The target was the ATP-dependent Clp protease proteolytic subunit from Streptococcus pyogenes.

Target sequence: MIPVVIEQTSRGERSYDIYSRLLKDRIIMLTGPVEDNMANSVIAQLLFLDAQDNTKDIYLYVNTPGGSVSAGLAIVDTMNFIKADVQTIVMGMAASMGTVIASSGTKGKRFMLPNAEYMIHQPMGGTGGGTQQTDMAIAAEHLLKTRHRLEKILAQNAGKTIKQIHKDAERDYWMSAEETLAYGFIDEIMENNELK

Starting nanobody, numbered sequentially: EVQLVESGGGLVQPGGSLRLSCAASGFKFSWSLLSWVRQAPGKGLEWVATIGGNGSWQDYVDSVKGRFTISRDNAKKSLYLQMNSLRAEDTAVYYCAKRLMGGPGIIYKYRGQGTLVTVSS

This is the structural model for those sequences.
């Protein structure tokens, strides 16, 4: 069930679902696994807010275990394509593609709540049963290219070398908020919301 | 309660150097992105430099790049601005600043009383 909120306006009461009301304040919720439908929804919201006012920040809250590389990269590309700054705020977790998205926020505006976690690892892939040797070679080469692309993005975002990212991502590499800050993926740990 | 206390200002000749300090309390210092901002006589507030919580990331306004260095000591809860090759246009009251958490854009709600830097021949 999506909560409904009621707001008093100069023309009487307005009813919103909670996500529509948050969007009015330029807040986008990126929650759950990264897949095409979720990514398209996030992308549409980014484009809408940027078209509405490209001088005001967009607030992207991230809580995701990751998912589809192509869907996640579409989100990242859109974040870079638009003119508005994108603040990223990690709550719960940013894992796998979630770390690529969250760390791609505007430098100086990448945030994390105190009990949230980051996790980087190499992309996983495989082929189905009965796969011919040629198809396995194509899949393996694509996976390597994908890994290099993702590691380059993470390296740029953290201010690390690609070699360092490659080494750290060989296995699941979990980081607390303080460890994530020290690593370079975020700019500040956000303890309190100080909005009036 | 957030407190920021600037010090180290003074009168210097062009080409001289000063080091500003800021003592901080009342918040998780190592978690916070911190900035130096300045206000020249009769002018608005100008952003000078920003440093991330771990100190590995810094950014500067173009007019001070290569001359100013922002740094922090998280153990002492202190923020610093090393100012070299000072020019007359650097004359201002300098403030140690912390932005409003969760606020729109960049709002430097938390500032100390400032420390005056005068560069005069």
């Amino acid at each position: 069930m999506i909560p409904v909120v009621i707001e008093q306006t100069s023309r009487g009461e307005r009813s919103y679902d909670i996500y529509s009301r948050l969007l009015k304040d330029r807040i986008i919720m990126l929650t759950g696994p990264v897949e095409d439908n979720m990514a398209n929804s996030v992308i549409a919201q980014l484009l809408f807010l940027d078209a509405q006012d490209n001088t005001k920040d967009i607030y992207l809250y991230v809580n995701t275990p990751g998912g589809s590389v192509s869907a996640g990269l579409a989100i990242v590309d859109t974040m870079n394509f638009i003119k508005a700054d994108v603040q990223t705020i990690v709550m719960g977790m940013a894992a796998s593609m979630g770390t690529v998205i969250a760390s791609s926020g505007t430098k100086g505006k990448r945030f994390m709540l105190p009990n949230a976690e980051y996790m980087i690892h190499q992309p996983m892939g495989g082929t189905g049963g009965g796969t011919q040797q040629t198809d396995m070679a194509i899949a393996a080469e694509h996976l390597l290219k994908t890994r290099h692309r993702l590691e380059k993005i993470l390296a740029q975002n953290a201010g690390k070398t690609i070699k360092q990212i490659h080494k750290d991502a060989e296995r699941d590499y979990w980081m607390s908020a303080e460890e994530t800050l020290a690593y370079g993926f975020i700019d500040e740990i956000m303890e309190n919301n100080e909005l009036k | 309660e957030v407190q920021l206390v600037e010090s180290g200002g003074g009168l210097v000749q062009p080409g001289g150097s000063l080091r500003l300090s800021c003592a901080a309390s009342g918040f998780k210092f190592s978690w916070s992105l911190l900035s130096w901002v300045r206000q020249a006589p009769g002018k608005g507030l100008e952003w000078v430099a920003t440093i991330g919580g771990n100190g590995s990331w810094q950014d500067y306004v173009d007019s001070v790049k290569g001359r100013f260095t922002i740094s922090r000591d998280n153990a002492k809860k202190s923020l610093y601005l090393q100012m070299n090759s000072l020019r007359a246009e650097d004359t201002a009251v300098y403030y140690c600043a912390k932005r409003l958490m969760g606020g729109p854009g960049i709002i430097y709600k938390y500032r100390g009383q400032g420390t005056l830097v005068t560069v005069s021949s």

All structures and binding effects described here were predicted by computation, not measured.

## Step 1: Gly102→Arg

With Gly102→Arg in CDR3, predicted binding was about unchanged, and the starting design remained the current lead. Glycine had only grazed the target. Arginine lay against target Tyr59 and hydrogen-bonded to Tyr61, but binder Met101 lost its backbone hydrogen bond to target Glu194, which may have cancelled the gain.

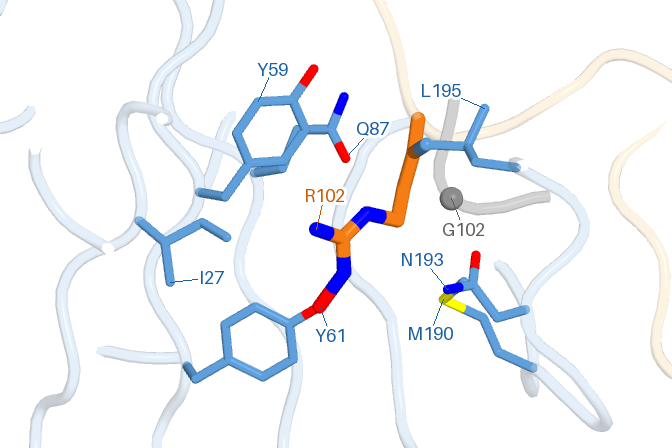
Gly102→Arg, with the old residue gray, the new one orange, and target residues including Tyr59 and Tyr61 blue. In every panel, a dashed line is a polar contact in that particular model; the text goes by what most predictions agree on, which may be fewer bonds.

## Step 2: Gly52→Leu and Tyr110→Arg

The computed effect of pairing Gly52→Leu in CDR2 with Tyr110→Arg in CDR3 was unfavorable, and both were dropped. Gly52 had brushed target Asp187, and Tyr110 had rested on target Glu194. The variant could not be placed reliably, and neither mutation could be blamed individually.

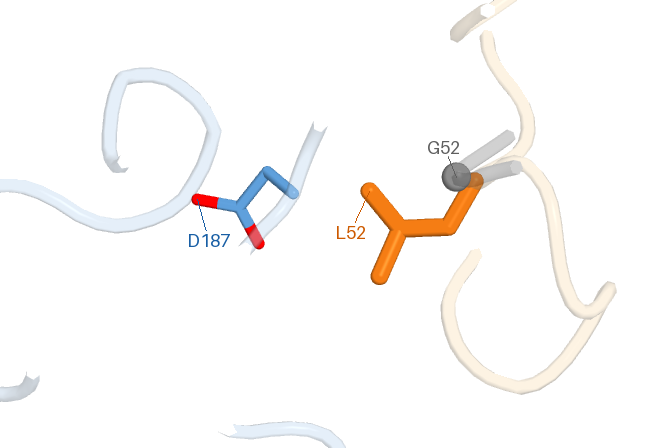
Gly52→Leu beside target Asp187.

## Step 3: Ser32→Gly

Next to the current lead, the CDR1 variant Ser32→Gly was predicted to bind worse. Serine had made only marginal contact with target Glu188, yet without it the binding arrangement became uncertain. Glycine may have loosened the loop.

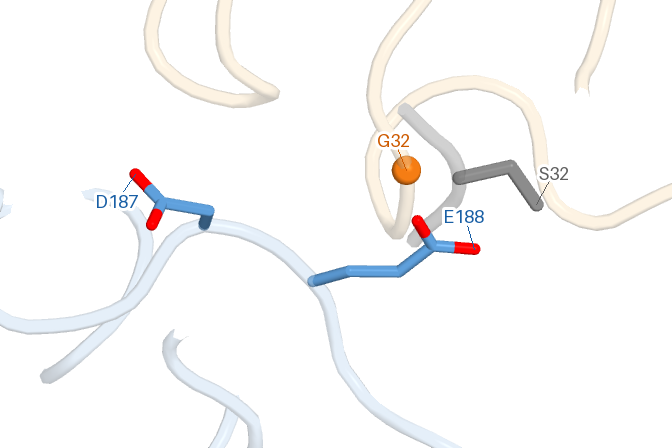
Ser32→Gly with target Asp187 and Glu188.

## Step 4: Leu33→Ile and Gly52→Asn

Following Leu33→Ile in CDR1 and Gly52→Asn in CDR2, the target was expected to be bound better, and this variant became the current lead. Leucine had touched target Gly108 and Glu188; isoleucine sat against Asp187 and Glu188, hydrogen-bonding to the latter through its backbone. Asn52, whose amide can donate to a carboxylate, packed against and hydrogen-bonded to target Asp187.

Binder Gly53 also gained a backbone-to-backbone hydrogen bond with that aspartate, while binder Met101 stopped packing against target Glu194. A closer fit to the acidic pair plausibly explained the gain, though the mutations' separate shares were unknown.

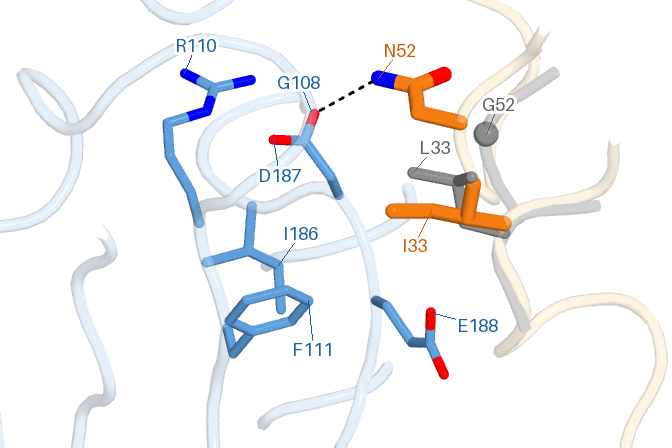
Leu33→Ile and Gly52→Asn near target Gly108, Phe111, Asp187 and Glu188.

## Step 5: Trp31→Tyr

Under Trp31→Tyr in CDR1, modelled binding was impaired. Tryptophan had spanned target Pro114, Glu178, Ile189 and Glu191, hydrogen-bonding to Glu178 and pairing backbones with Ile189. Tyrosine gave no dependable complex, suggesting that its smaller ring could not replace the indole's broad face and hydrogen-bond geometry.

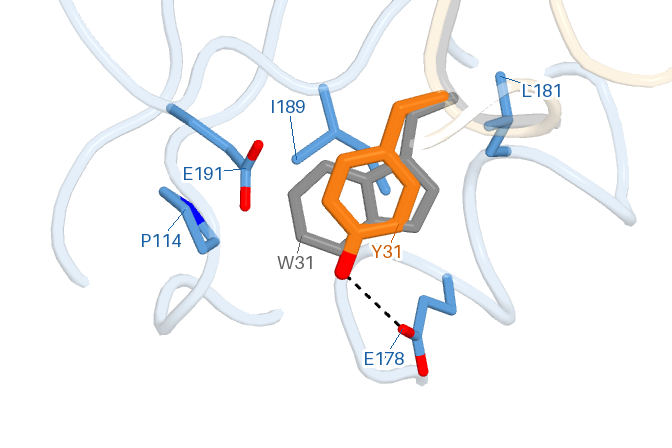
Trp31→Tyr among target Pro114, Glu178, Ile189 and Glu191.

## Step 6: Trp57→Tyr

When Trp57→Tyr was applied in CDR2, predicted binding strengthened, and the mutation was kept. Both rings lay against target Lys107 and Gly108, so the contacts did not explain the preference.

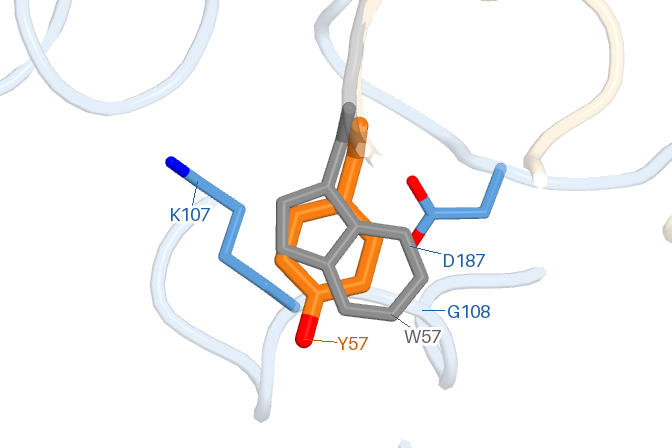
Trp57→Tyr with target Lys107, Gly108 and Asp187.

## Step 7: Gly105→Leu

Gly105→Leu in CDR3 had an unfavorable effect on computed binding. Glycine had skimmed target Tyr59, while leucine found no lasting partner. The loop may have needed a backbone shape that glycine adopts more easily.

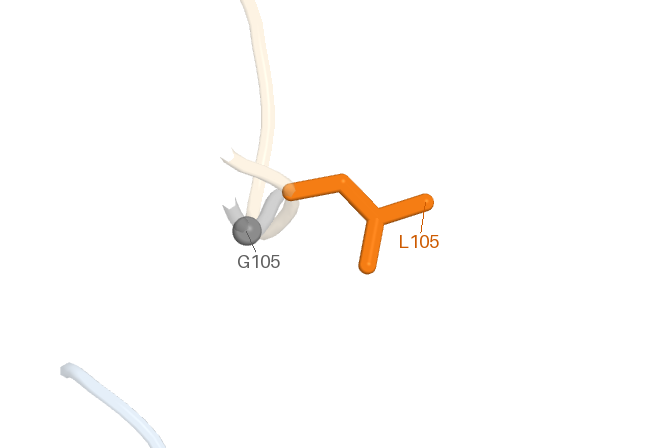
Gly105→Leu, with no target residue near enough to draw.

## Step 8: Ile33→Arg

Compared with the current lead, the CDR1 variant Ile33→Arg was predicted to bind worse. Like isoleucine, arginine contacted target Phe111, Asp187 and Glu188. It added a salt bridge to Glu188 and a hydrogen bond to the target's Gly108 backbone, but lost its own backbone bond to Glu188. The new polar contacts apparently did not repay that loss or the cost of confining a long, charged side chain.

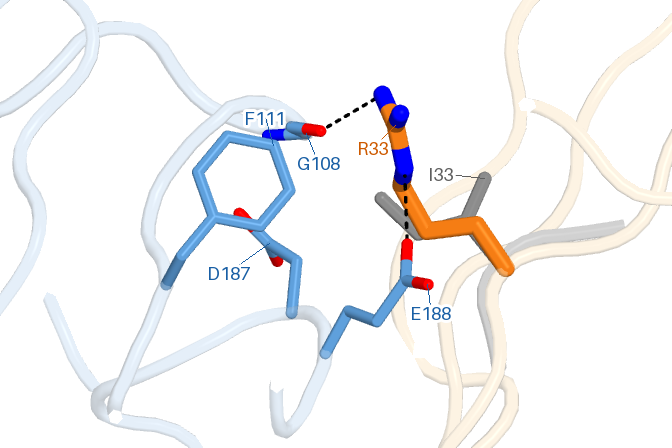
Ile33→Arg among target Gly108, Phe111, Asp187 and Glu188.

## Step 9: Tyr57→Ala

After Tyr57→Ala in CDR2, the target was expected to be bound far worse. The ring that had covered target Lys107 and Gly108 was gone, and no trustworthy placement emerged. A methyl group was probably too small to cover this loop.

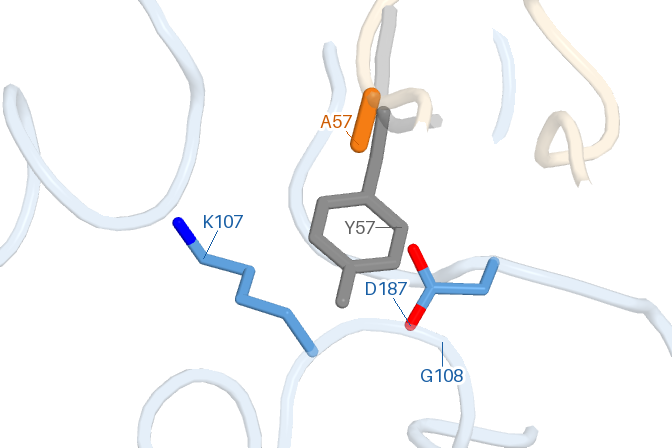
Tyr57→Ala with target Lys107, Gly108 and Asp187.

## Step 10: Asn54→Trp and Tyr57→Ser

Under Asn54→Trp and Tyr57→Ser, both in CDR2, predicted binding was severely impaired. Asn54 had hydrogen-bonded to the target backbone at Leu181 and Ala182, and Tyr57 had covered target Lys107 and Gly108. The variant's position on the target was unresolved. Losing the ring again may have sufficed, but the effect of Trp54 was not isolated.

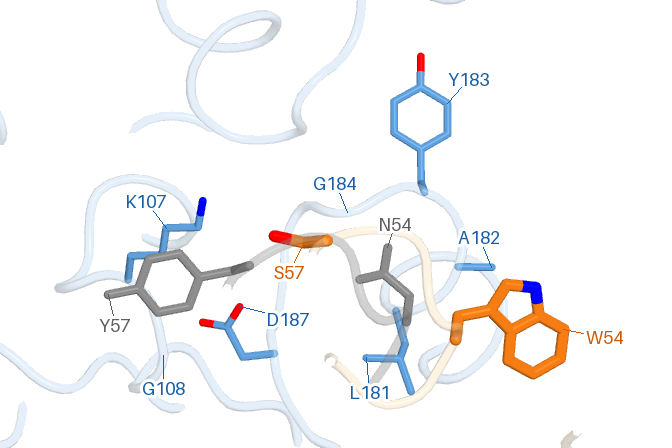
Asn54→Trp and Tyr57→Ser near target Lys107, Gly108, Leu181 and Ala182.

## Step 11: Gly53→Ala

With Gly53→Ala in CDR2, modelled binding strengthened, and the mutation was carried forward. Alanine preserved the backbone pairing with target Asp187 and also reached Leu181, a small hydrophobic contact that probably helped. Elsewhere, binder Lys28 settled against target Glu191, while binder Asn54 lost its bond to the backbone of target Ala182.

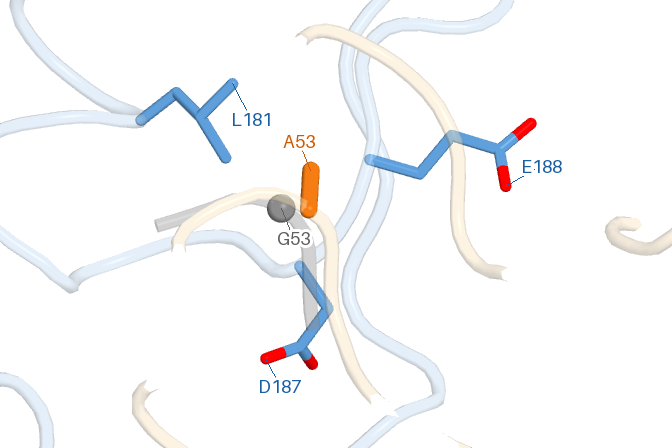
Gly53→Ala beside target Leu181, Asp187 and Glu188.

## Step 12: Leu100→Thr

The predicted effect of Leu100→Thr in CDR3 was roughly neutral, so leucine stayed. It had leaned on target Glu194, whereas threonine held no persistent contact, implying that this packing contributed little.

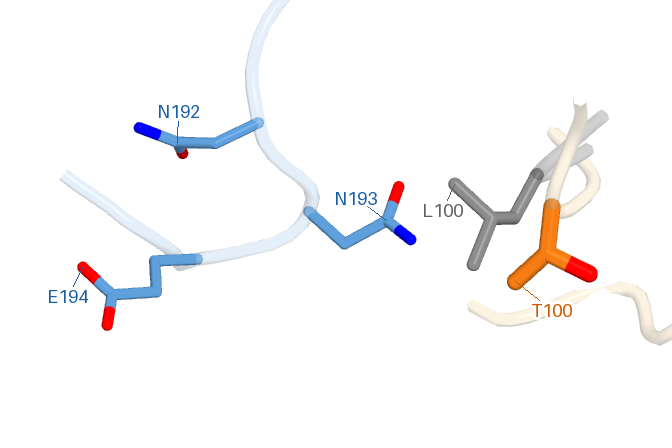
Leu100→Thr near target Asn192, Asn193 and Glu194.

## Step 13: Gly103→Phe

The CDR3 variant Gly103→Phe was computed to bind better than the current lead and replaced it. The backbone hydrogen bond to target Tyr59 survived, and the new ring met target Met190. Aromatic rings pack well against methionine, which offered a likely reason.

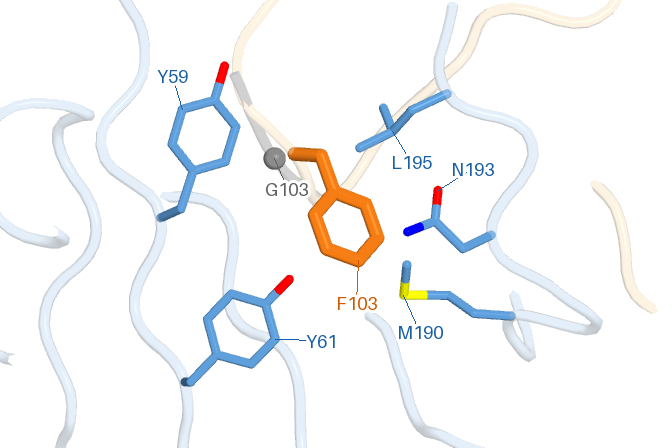
Gly103→Phe with target Tyr59, Tyr61 and Met190.

## Step 14: Gly105→Leu with Phe103 present

Following Gly105→Leu in the updated CDR3, the target was expected to be bound far worse. Leucine, like glycine, only brushed target Tyr59. However, binder Phe103 came off target Met190 and binder Pro104 off target Ile27, again suggesting that the loop's shape depended on glycine.

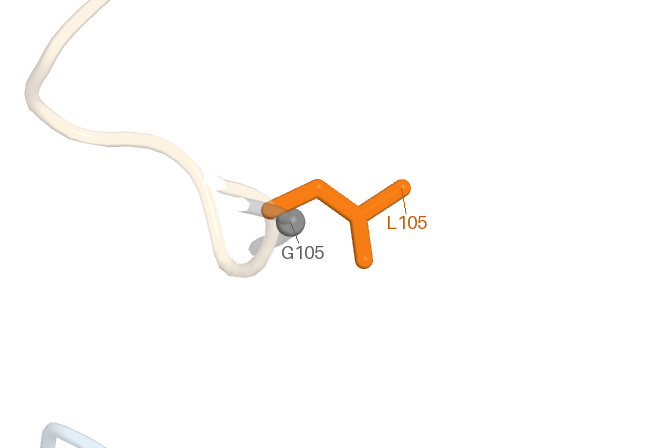
Gly105→Leu, with no target residue within drawing range.

## Step 15: Arg99→Lys

With Arg99→Lys in CDR3, modelled binding was essentially preserved, and arginine was retained. Neither side chain engaged the target consistently in this design, and the swap conserved the positive charge.

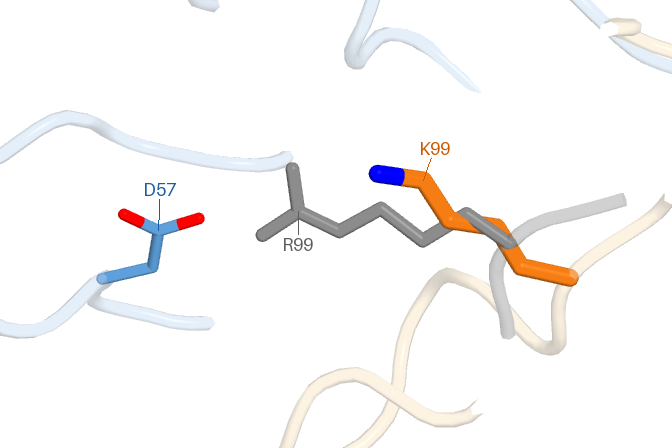
Arg99→Lys near target Asp57.

## Step 16: Tyr110→Glu

When Tyr110→Glu was applied in CDR3, predicted binding weakened. Neither residue had a stable target contact, so the effect seemed indirect. Binder Gly105 gained a backbone hydrogen bond to target Tyr59, but binder Lys28 lost one to target Glu191, and binder Phe103 and Pro104 left target Met190 and Ile27. Added negative charge near the target's acidic C-terminal stretch may also have hurt.

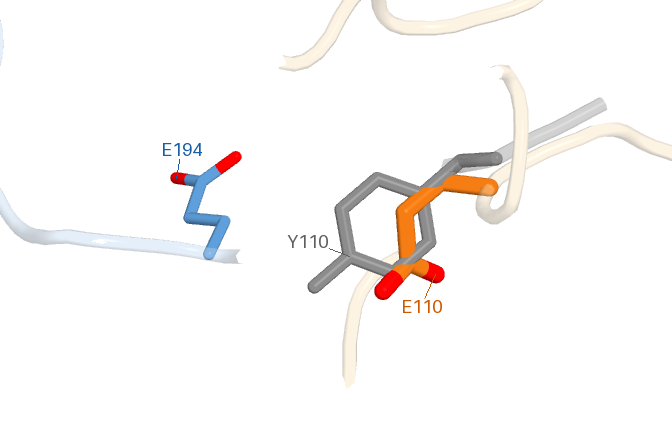
Tyr110→Glu near target Glu194.

## Step 17: Met101→Tyr

Met101→Tyr in CDR3 had a favorable computed effect and entered the current lead. Methionine had contacted target Lys109 and Phe111; tyrosine kept Phe111 and reached target Gln87, a mixed surface suited to a polar aromatic. Binder Arg99 gained a salt bridge with target Asp57.

These gains apparently outweighed losing the same contacts of binder Lys28, Phe103 and Pro104 as in step 16. Those contacts were therefore not indispensable.

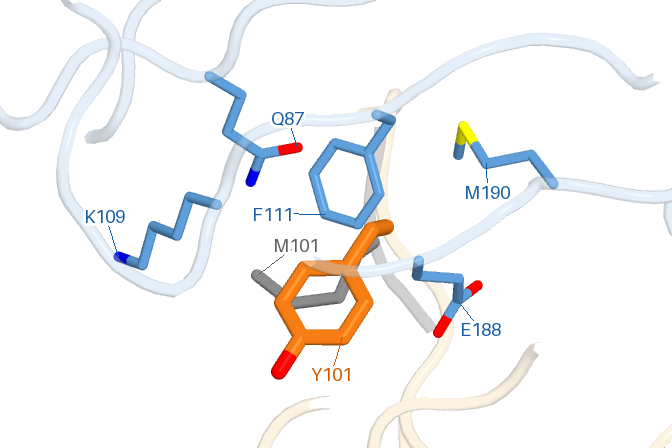
Met101→Tyr among target Gln87, Lys109 and Phe111.

## Step 18: Tyr110→Glu with Tyr101 present

Next to the current lead, the Tyr110→Glu variant was predicted to bind far worse. Tyr110 had by now settled against target Leu195, a contact glutamate did not maintain. Salt bridges from binder Lys98 and Arg99 to target Glu188 and Asp57 also disappeared, as did binder Tyr101's contact with target Gln87. This disruption across CDR3 may have explained the heavier penalty.

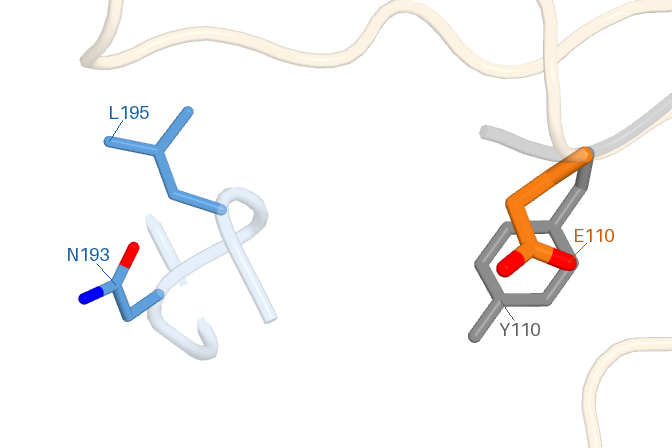
Tyr110→Glu near target Asn193 and Leu195.

## The resulting design

The best design came from step 17 and combined Leu33→Ile, Gly52→Asn, Gly53→Ala, Trp57→Tyr, Met101→Tyr and Gly103→Phe. It was predicted to bind far better than the starting nanobody, with a confidently modelled interface.

Final sequence: EVQLVESGGGLVQPGGSLRLSCAASGFKFSWSILSWVRQAPGKGLEWVATINANGSYQDYVDSVKGRFTISRDNAKKSLYLQMNSLRAEDTAVYYCAKRLYGFPGIIYKYRGQGTLVTVSS

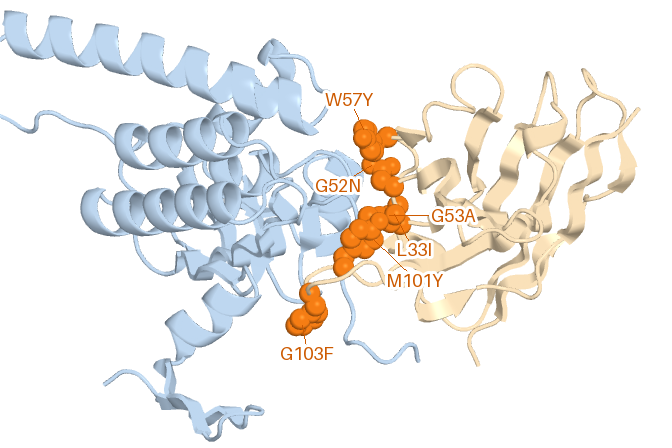
The whole complex, with the target pale blue, the binder pale orange and the mutated side chains as orange spheres.

## What this target wants from a binder

The predictions favored compact binder residues along target Asp187 and Glu188: branched Ile33, hydrogen-bonding Asn52 and small Ala53, which also reached target Leu181. Aromatics flanked this patch. Binder position 31 preferred tryptophan against target Pro114, Glu178 and Ile189, while position 57 appeared to need a ring over target Lys107 and Gly108, with tyrosine the best tried.

In CDR3, the models favored aromatics at 101 and 103, glycine at 105 and tyrosine at 110, although Phe103 ultimately kept only its backbone hydrogen bond. Basic residues at binder positions 98 and 99 complemented target Glu188 and Asp57. Positions 99, 100 and 102 tolerated the substitutions tried, all made before Tyr101 was introduced.

The predictions argued against small side chains at binder position 57, tyrosine at 31, glycine at 32, arginine at 33, leucine at 105 and glutamate at 110. An added polar contact did not by itself improve modelled binding: arginine at 33 or 102 gained such contacts, but each time a backbone hydrogen bond was lost.